Client: Which surface of the target, Maturase K from Rotaria sp. Silwood1, does this nanobody cover?

Consultant: A largely hydrophobic helix, the strand after it and the adjoining loops. All the structures and binding outcomes we discuss are computed, not measured.

Client: The target sequence is: MNDKIPFEHKLFNVISEDFPFLEFLRICNHYSPKTKEHSLTLITFPYLTLLDLQDAHDDYAELFLLKKNVHLPRLLNLSVQYKSLITITNNFTNDAMDLNSSKLKSLCVCQPFVSPENFHEYFPLL

The starting nanobody, numbered sequentially along its chain, is: QVQLVESGGGSVQAGGSLRLSCAASGSIYDIVLMAWFRQAPGKGREGVAVIGGLIAYADAVKGRFTISQDNAKNTLYLQMNSLKPEDTAMYYCAAIGRKDFEINYGGGSRLWYWGQGTQVTVSS

Computed backbone of the complex, before any changes:
């Protein structure tokens, strides 16, 4: 089995269609997708509560945590690297409404970091 | 071409355990993901768990089923614990290859290579 192939956006669309009730997803792929083109259909994981991106390429964090790419209405627990957090927030300067972070009850970041003053705008329930 | 052969199905009492195996052969270097699906009588085929550069579980089986793979043996496993009568189904091993992503733009069951299935029956 080949685990060196990047996951393209369309793979996650297939997963969402064939596994519509996923509650848990961990991504371990370290290879950046060749394209970041959105599909014609917004990808939705309506029951996903735990998303683990600790071992994923930063591009997968960007894919899943931007509302324009993936709809995650029940996401409660997120695990990411600090650098992914910086990337998806544009160093905490972007619009927090663009992110799938408003309902998070748990955020695990392995690296120590100093919370910015506007942290609660992105993670209001922490 | 990828060939998938399931084994380990059978009948058990509720609360019991089974371990399903799926031996992969052929063009296995091209496999990107492997998964277990199940189909109960009169119902559609549904995804149960998937593994590769990701791991994911359906809500109905999370905490009870464990998907794993042994790349040295080219074998996919499903450890099924705390079985319930609603787990009764034909269980299918499935795989997606690299070429299927690069060529096919559609989703759905046509992207997967399928095994023949193994029956799991859980009695009350």
């Amino acid at each position: 089995m080949n685990d060196k192939i990047p996951f393209e956006h369309k793979l996650f669309n297939v997963i969402s269609e064939d596994f519509p009730f996923l509650e848990f997803l961990r991504i371990c792929n370290h290879y950046s997708p060749k394209t970041k083109e959105h599909s014609l259909t917004l990808i939705t994981f309506p029951y996903l509560t735990l998303l683990d991106l600790q071992d994923a390429h930063d591009d997968y964090a960007e894919l899943f945590l931007l509302k324009k790419n993936v709809h995650l209405p029940r996401l409660l627990n997120l695990s990411v690297q600090y650098k992914s957090l910086i990337t998806i927030t544009n160093n905490f300067t972007n619009d927090a409404m663009d992110l799938n972070s408003s309902k998070l009850k748990s955020l695990c970041v392995c690296q120590p970091f100093v919370s910015p003053e506007n942290f609660h705008e992105y993670f209001p329930l922490l | 071409q990828v060939q998938l052969v399931e084994s380990g199905g059978g009948s058990v009492q509720a609360g019991g355990s089974l371990r399903l195996s799926c031996a992969a052969s052929g063009s296995i270097y091209d496999i990107v993901l492997m998964a277990w699906f199940r189909q109960a009588p009169g119902k559609g085929r549904e995804g149960v768990a998937v593994i590769g550069g990701l791991i994911a579980y359906a809500d109905a089986v999370k905490g009870r089923f464990t998907i794993s793979q042994d790349n040295a043996k080219n074998t996919l496993y499903l450890q099924m614990n705390s079985l319930k009568p609603e787990d009764t189904a034909m269980y299918y091993c499935a795989a997606i290859g690299r070429k299927d992503f690069e060529i096919n733009y559609g989703g759905g069951s046509r992207l997967w290579y399928w095994g023949q299935g193994t029956q799991v029956t859980v009695s009350s």

The first step gives the binder threonine in place of Leu54 in CDR2, with histidine in place of Asn104 and leucine in place of Tyr105 in CDR3. What happens?

Consultant: It is predicted to bind far more weakly, with no reliable pose. Leu54 lies against target Phe7, Leu25 and Ile27, while the other two hardly engage. Small, polar threonine may fill that patch poorly, but the mutations cannot be separated.

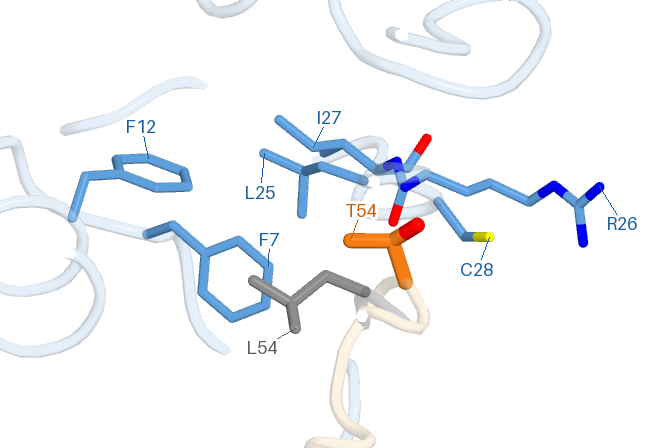
Threonine in place of Leu54, overlaid on the earlier pose near target Phe7, Leu25 and Ile27, with the old side chain gray, the new orange and the target blue. Here and below, any dashes link polar atoms that lie close in one sampled model; the description keeps to bonds found in a majority of the models.

Client: What about lysine in place of Leu33 in CDR1, with proline in place of Ile55 and asparagine in place of Tyr57 in CDR2?

Consultant: Predicted binding is much weaker, and the pose is uncertain. Lysine brings charge where Leu33 meets target Phe7 and Leu11. Ile55 and Tyr57 hydrogen-bond to the target strand through their backbones, which proline could disrupt.

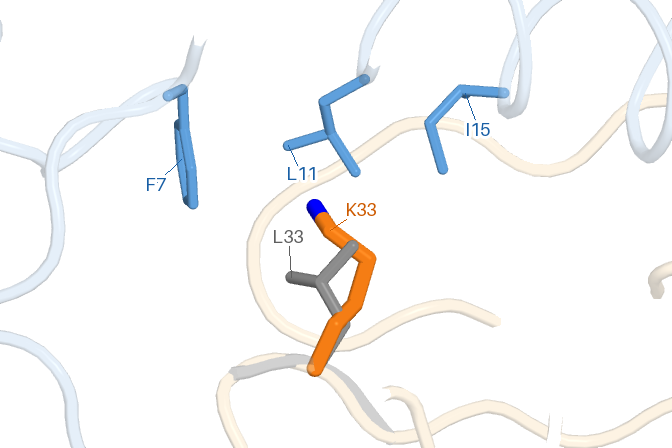
Lysine in place of Leu33, overlaid on the earlier pose near target Phe7, Leu11 and Ile15.

Client: And phenylalanine in place of Leu33, with leucine in place of Gly106 and asparagine in place of Trp112 in CDR3?

Consultant: This is predicted to bind far more weakly, without a trustworthy pose. Gly106 has no lasting contact, but Trp112 hydrogen-bonds to target Asp18 and covers Phe19. Losing that ring, or crowding position 33, could be responsible.

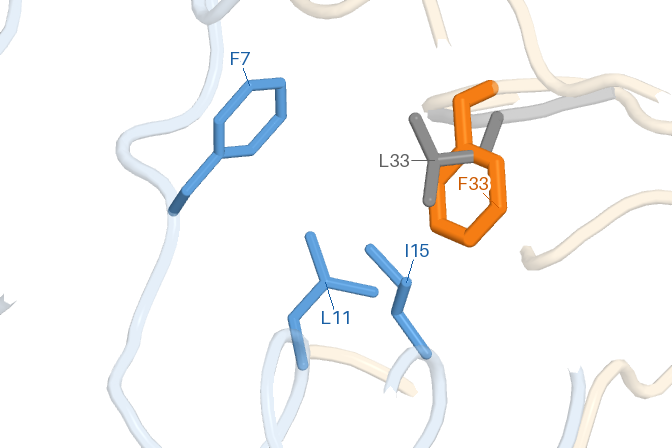
Phenylalanine in place of Leu33, with target Phe7, Leu11 and Ile15.

Client: Isoleucine in place of Ala58, in CDR2?

Consultant: It is predicted to bind more tightly and becomes the incumbent. Alanine only grazes target Phe21 and Leu22, whereas isoleucine rests on both, probably burying more hydrophobic surface. Binder Leu33 also reaches target Ile15.

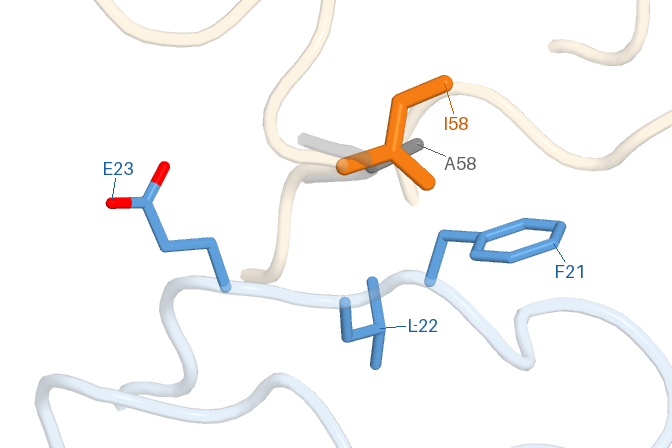
Isoleucine in place of Ala58, with target Phe21, Leu22 and Glu23.

Client: Nearby, glycine in place of Ala56?

Consultant: The model expects it to bind more tightly, so this mutation is carried forward too. The contacts do not explain why: alanine sits against target Leu22 and Leu25, glycine merely brushes them, and binder Ile58 loses Leu22.

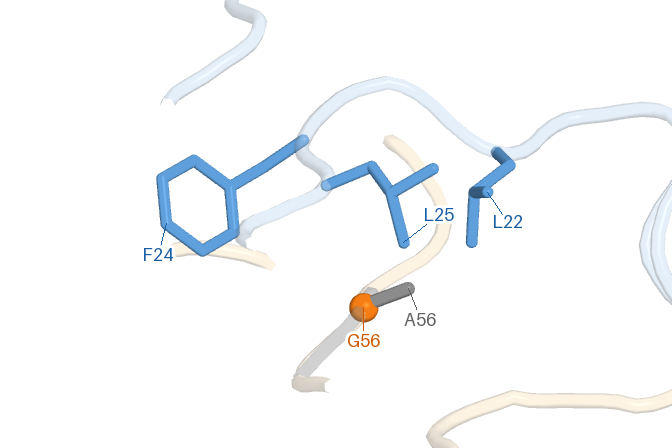
Glycine in place of Ala56, with target Leu22, Phe24 and Leu25.

Client: How about tyrosine in place of Ile28 in CDR1, isoleucine in place of Leu33 and glutamine in place of Leu54?

Consultant: That design is predicted to bind far more weakly. The pose shifts, position 28 loses a faint contact, and position 33 keeps only target Leu11. Glutamine leaves the pocket of target Phe7, Ile15, Leu25 and Ile27 for the N-terminus, plausibly because it is polar, though all three mutations may contribute.

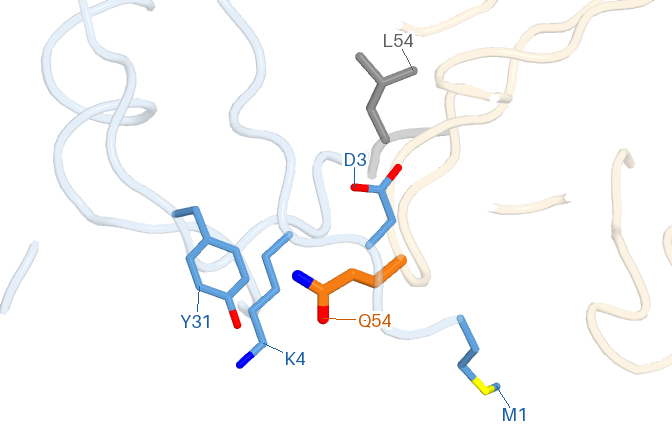
Glutamine in place of Leu54 near target Met1, Asp3 and Lys4, with the old binder overlaid on the new pose.

Client: Proline in place of Ile55, alone?

Consultant: It is predicted to bind more weakly. The backbone hydrogen bond to target Arg26 disappears, and in a different pose proline meets target Ile5. Proline has no amide hydrogen to donate, which likely spoils the strand pairing.

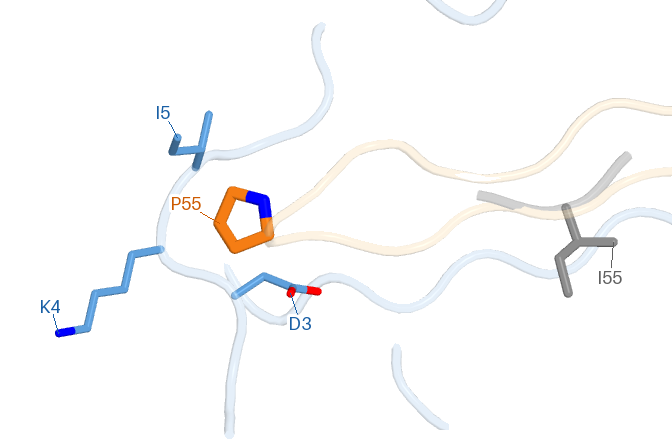
Proline in place of Ile55 near target Asp3, Lys4 and Ile5, with the old binder overlaid on the new pose.

Client: Asparagine in place of Asp59 in CDR2, with serine in place of Asn104 and glutamate in place of Leu111 in CDR3?

Consultant: Predicted binding is about the same, so the incumbent stays. Asparagine removes a like charge beside target Glu23, and Ser104 gains a backbone hydrogen bond to target Lys10. Position 111 lets go of target Val14, while binder Arg110 reaches it and forms salt bridges with target Glu17 and Asp18. Gains and losses may cancel.

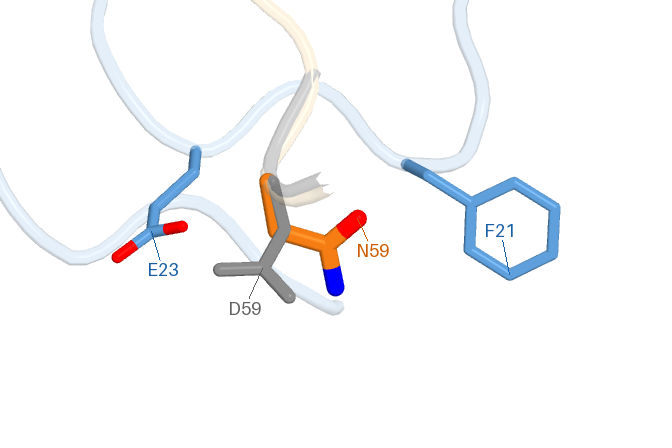
Asparagine in place of Asp59, with target Phe21 and Glu23.

Client: Aspartate in place of Tyr29, in CDR1?

Consultant: The prediction hardly moves, and the mutation is set aside. Either side chain just skims target Asn2.

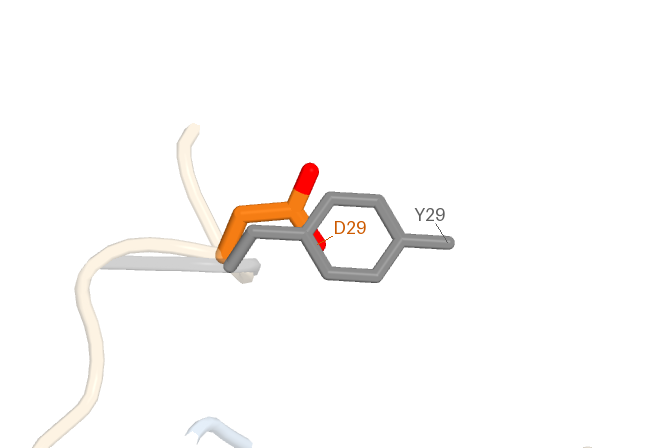
Aspartate in place of Tyr29, with no target residue close enough to draw.

Client: Glutamine in place of Ile31 and valine in place of Ala35 in CDR1, plus valine in place of Ile55?

Consultant: Together they are predicted to bind more weakly. Both valines keep their predecessors' contacts, with target Phe19 and Arg26 respectively. CDR1 loses its packing against target Met1 and Phe7, although it gains a contact with Leu11. No single cause is isolated.

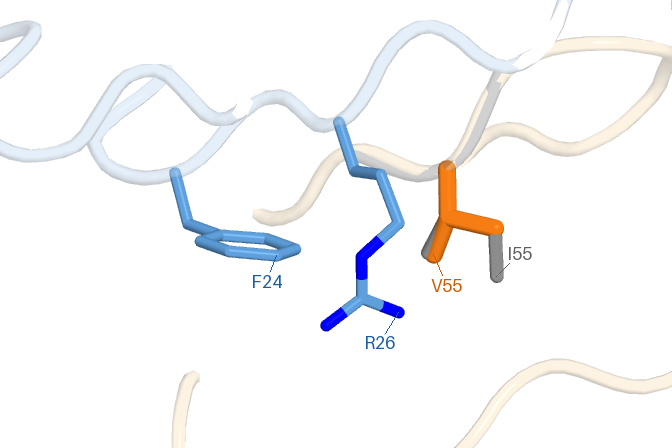
Valine in place of Ile55, with target Phe24 and Arg26.

Client: Isoleucine in place of Phe101, in CDR3?

Consultant: Expected binding is essentially unchanged, and the incumbent remains. Both residues lie against target Lys10 and Leu11, suggesting that this contact does not need an aromatic ring.

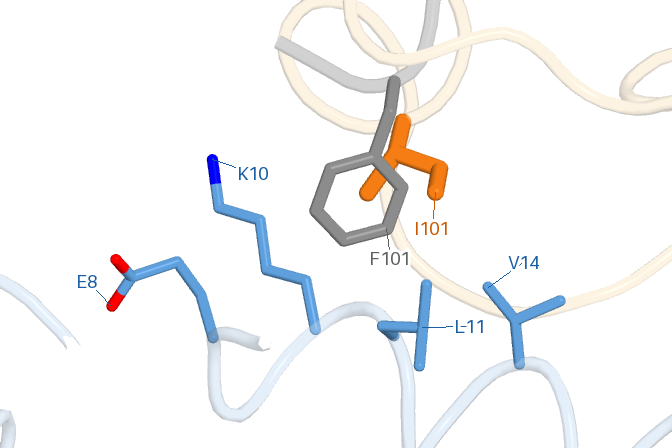
Isoleucine in place of Phe101, with target Lys10, Leu11 and Val14.

Client: Phenylalanine in place of Leu54, with phenylalanine in place of Ile96 and leucine in place of Gly107 in CDR3?

Consultant: The variant is predicted to bind much more weakly, with no dependable pose. Leu54 already occupies its pocket, and the other two lightly touch the target helix near Val14. Enlarging all three may overcrowd the interface.

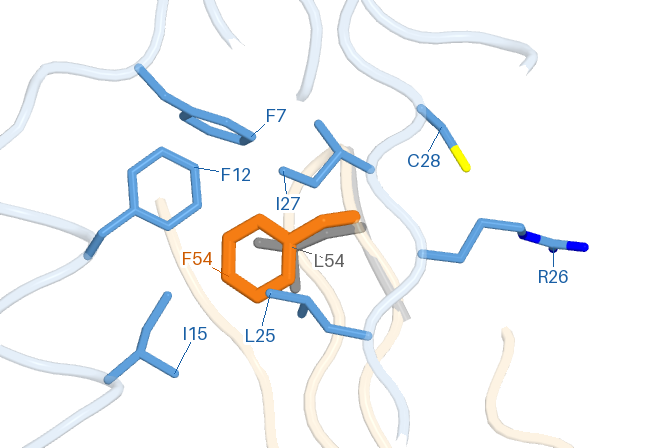
Phenylalanine in place of Leu54, with target Phe7, Ile15, Leu25 and Ile27.

Client: Glutamate in place of Gly53, in CDR2?

Consultant: It is predicted to bind about as tightly and is not kept. The backbone hydrogen bonds to target Cys28 and Asn29 persist. New packing against target Asp3, Phe7 and Asn29 may be offset by repulsion from Asp3.

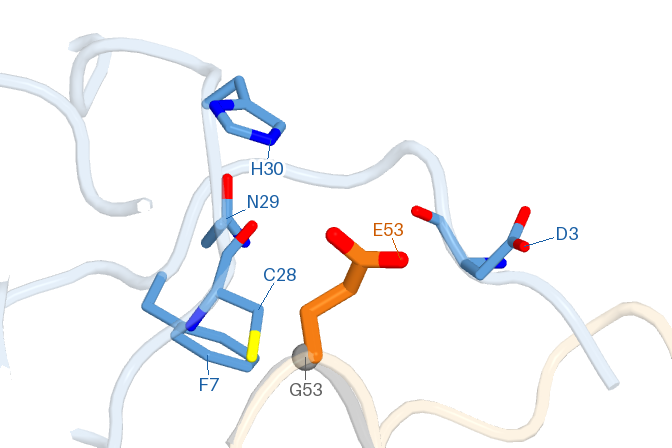
Glutamate in place of Gly53, with target Asp3, Phe7, Cys28 and Asn29.

Client: Aspartate in place of Trp112?

Consultant: With that mutation the nanobody is predicted to bind more weakly. The hydrogen bond to target Asp18 and the contact with Phe19 both vanish, and binder Ala35 and Leu111 lose contacts too. A short acid probably cannot replace a large ring that also donates a hydrogen bond.

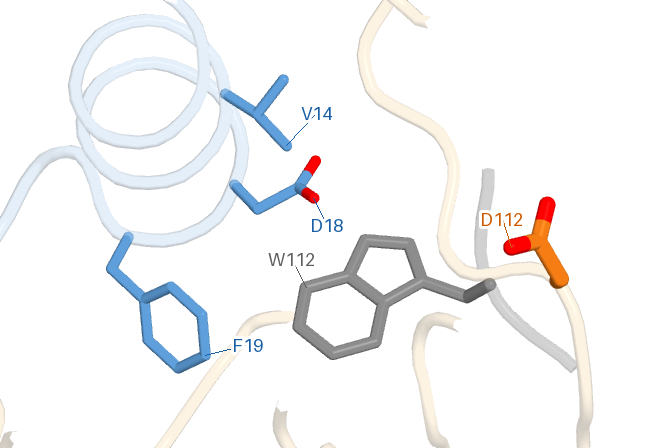
Aspartate in place of Trp112, with target Val14, Asp18 and Phe19.

Client: Asparagine in place of Ile31?

Consultant: There is no clear change in predicted binding, and the incumbent stands. Contacts with target Met1 and Asn2 disappear, as does CDR1's hold on Phe7, so these seem dispensable.

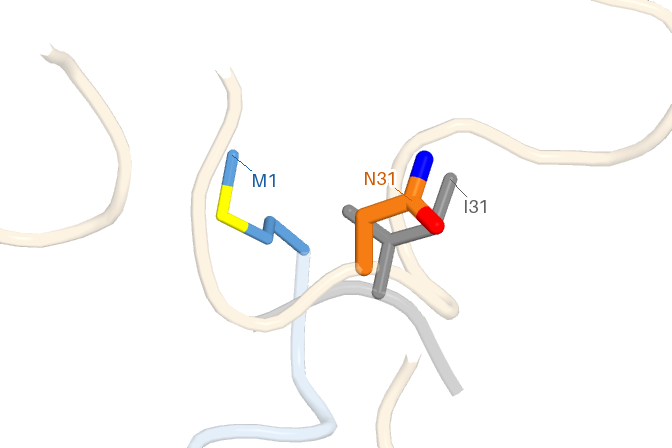
Asparagine in place of Ile31, with target Met1.

Client: What of aspartate in place of Tyr29, lysine in place of Gly53 and phenylalanine in place of Leu111?

Consultant: This combination is predicted to bind more tightly and becomes the incumbent. Lys53 keeps the backbone bonds and leans on target Asn29, while Phe111 retains target Val14. Binder Leu54 gains target Phe12, and CDR3 picks up Phe7. Asp29 makes no lasting contact and was neutral alone, which points toward the other two without distinguishing them.

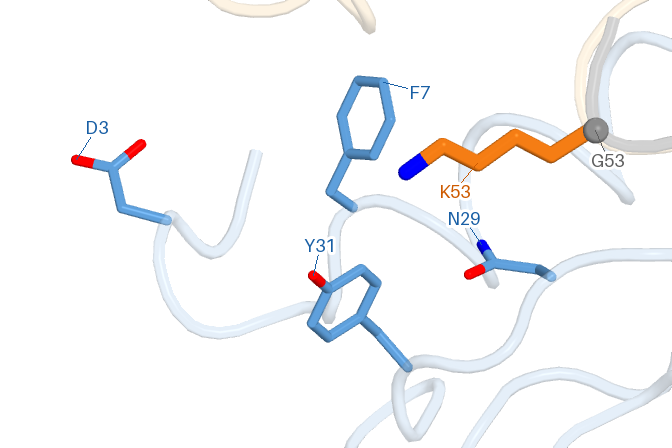
Lysine in place of Gly53, with target Asp3, Phe7, Asn29 and Tyr31.

Client: Tyrosine in place of Val50 in CDR2, tyrosine in place of Asp59 and isoleucine in place of Phe101?

Consultant: The step is predicted to bind far more weakly. Tyr50 reaches beyond target Phe19 to Ile15 and Leu22, but the pose shifts, and backbone bonds to target Asp18, Phe21 and Asn29 are lost. Ile101 keeps its contacts and was neutral earlier, so the bulky tyrosines are the likelier cause.

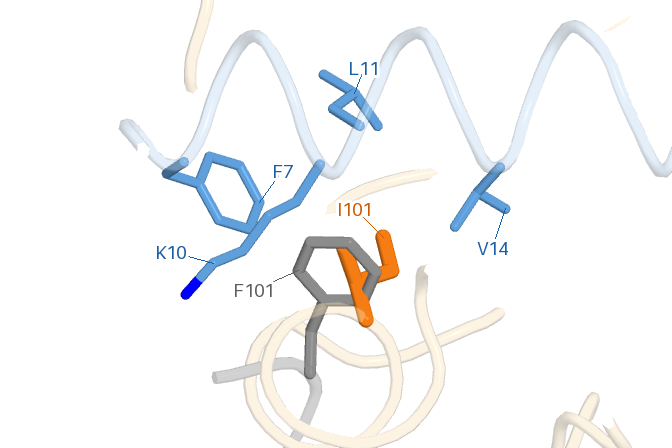
Isoleucine in place of Phe101, with target Phe7, Lys10, Leu11 and Val14.

Client: Leucine in place of Ile55?

Consultant: Even this conservative mutation is predicted to bind more weakly. Leucine keeps the backbone bond to target Arg26 and adds packing against Phe24, so the contacts offer no explanation.

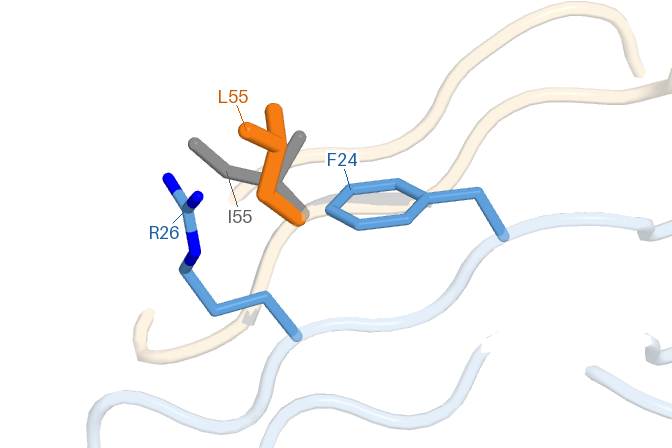
Leucine in place of Ile55, with target Phe24 and Arg26.

Client: Which design comes out best overall?

Consultant: The one carrying Asp29, Lys53, Gly56, Ile58 and Phe111. It is predicted to bind far more tightly than the start, with a confidently modelled interface.

Its sequence is: QVQLVESGGGSVQAGGSLRLSCAASGSIDDIVLMAWFRQAPGKGREGVAVIGKLIGYIDAVKGRFTISQDNAKNTLYLQMNSLKPEDTAMYYCAAIGRKDFEINYGGGSRFWYWGQGTQVTVSS

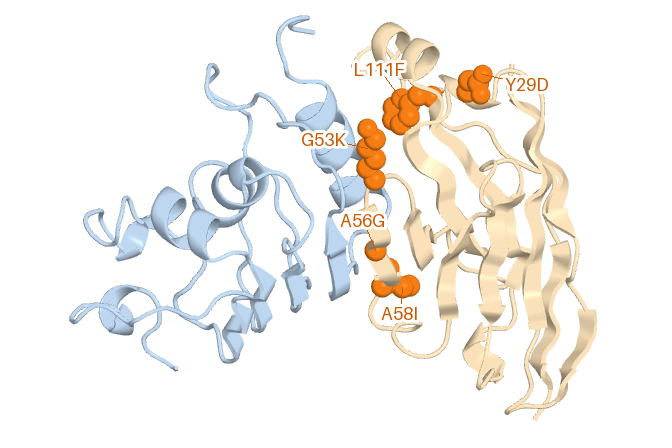
The final complex, with the target pale blue, the binder pale orange and side chains that differ from the start as orange spheres.

Client: So what does this target want from a binder?

Consultant: The predictions favor a CDR2 whose backbone, at positions 53, 55, 57 and 59, pairs with the target from Phe21 to Asn29. They favor isoleucine at 55, glycine at 56 and isoleucine at 58, against target Phe21. Leucine at 54 suits the pocket of target Phe12, Ile15, Leu25 and Ile27, though it was never changed alone.

Along the target helix, they favor hydrophobic side chains at binder positions 33 and 101, and tryptophan at 112 to meet target Asp18 and Phe19. Positions 29 and 31 tolerate polar residues, and 53 accepts a long charged one. The predictions argue against proline or leucine at 55 and aspartate at 112. Less certainly, since these mutations came in groups, they argue against polar residues at 54 and large rings at 50, 54 or 59.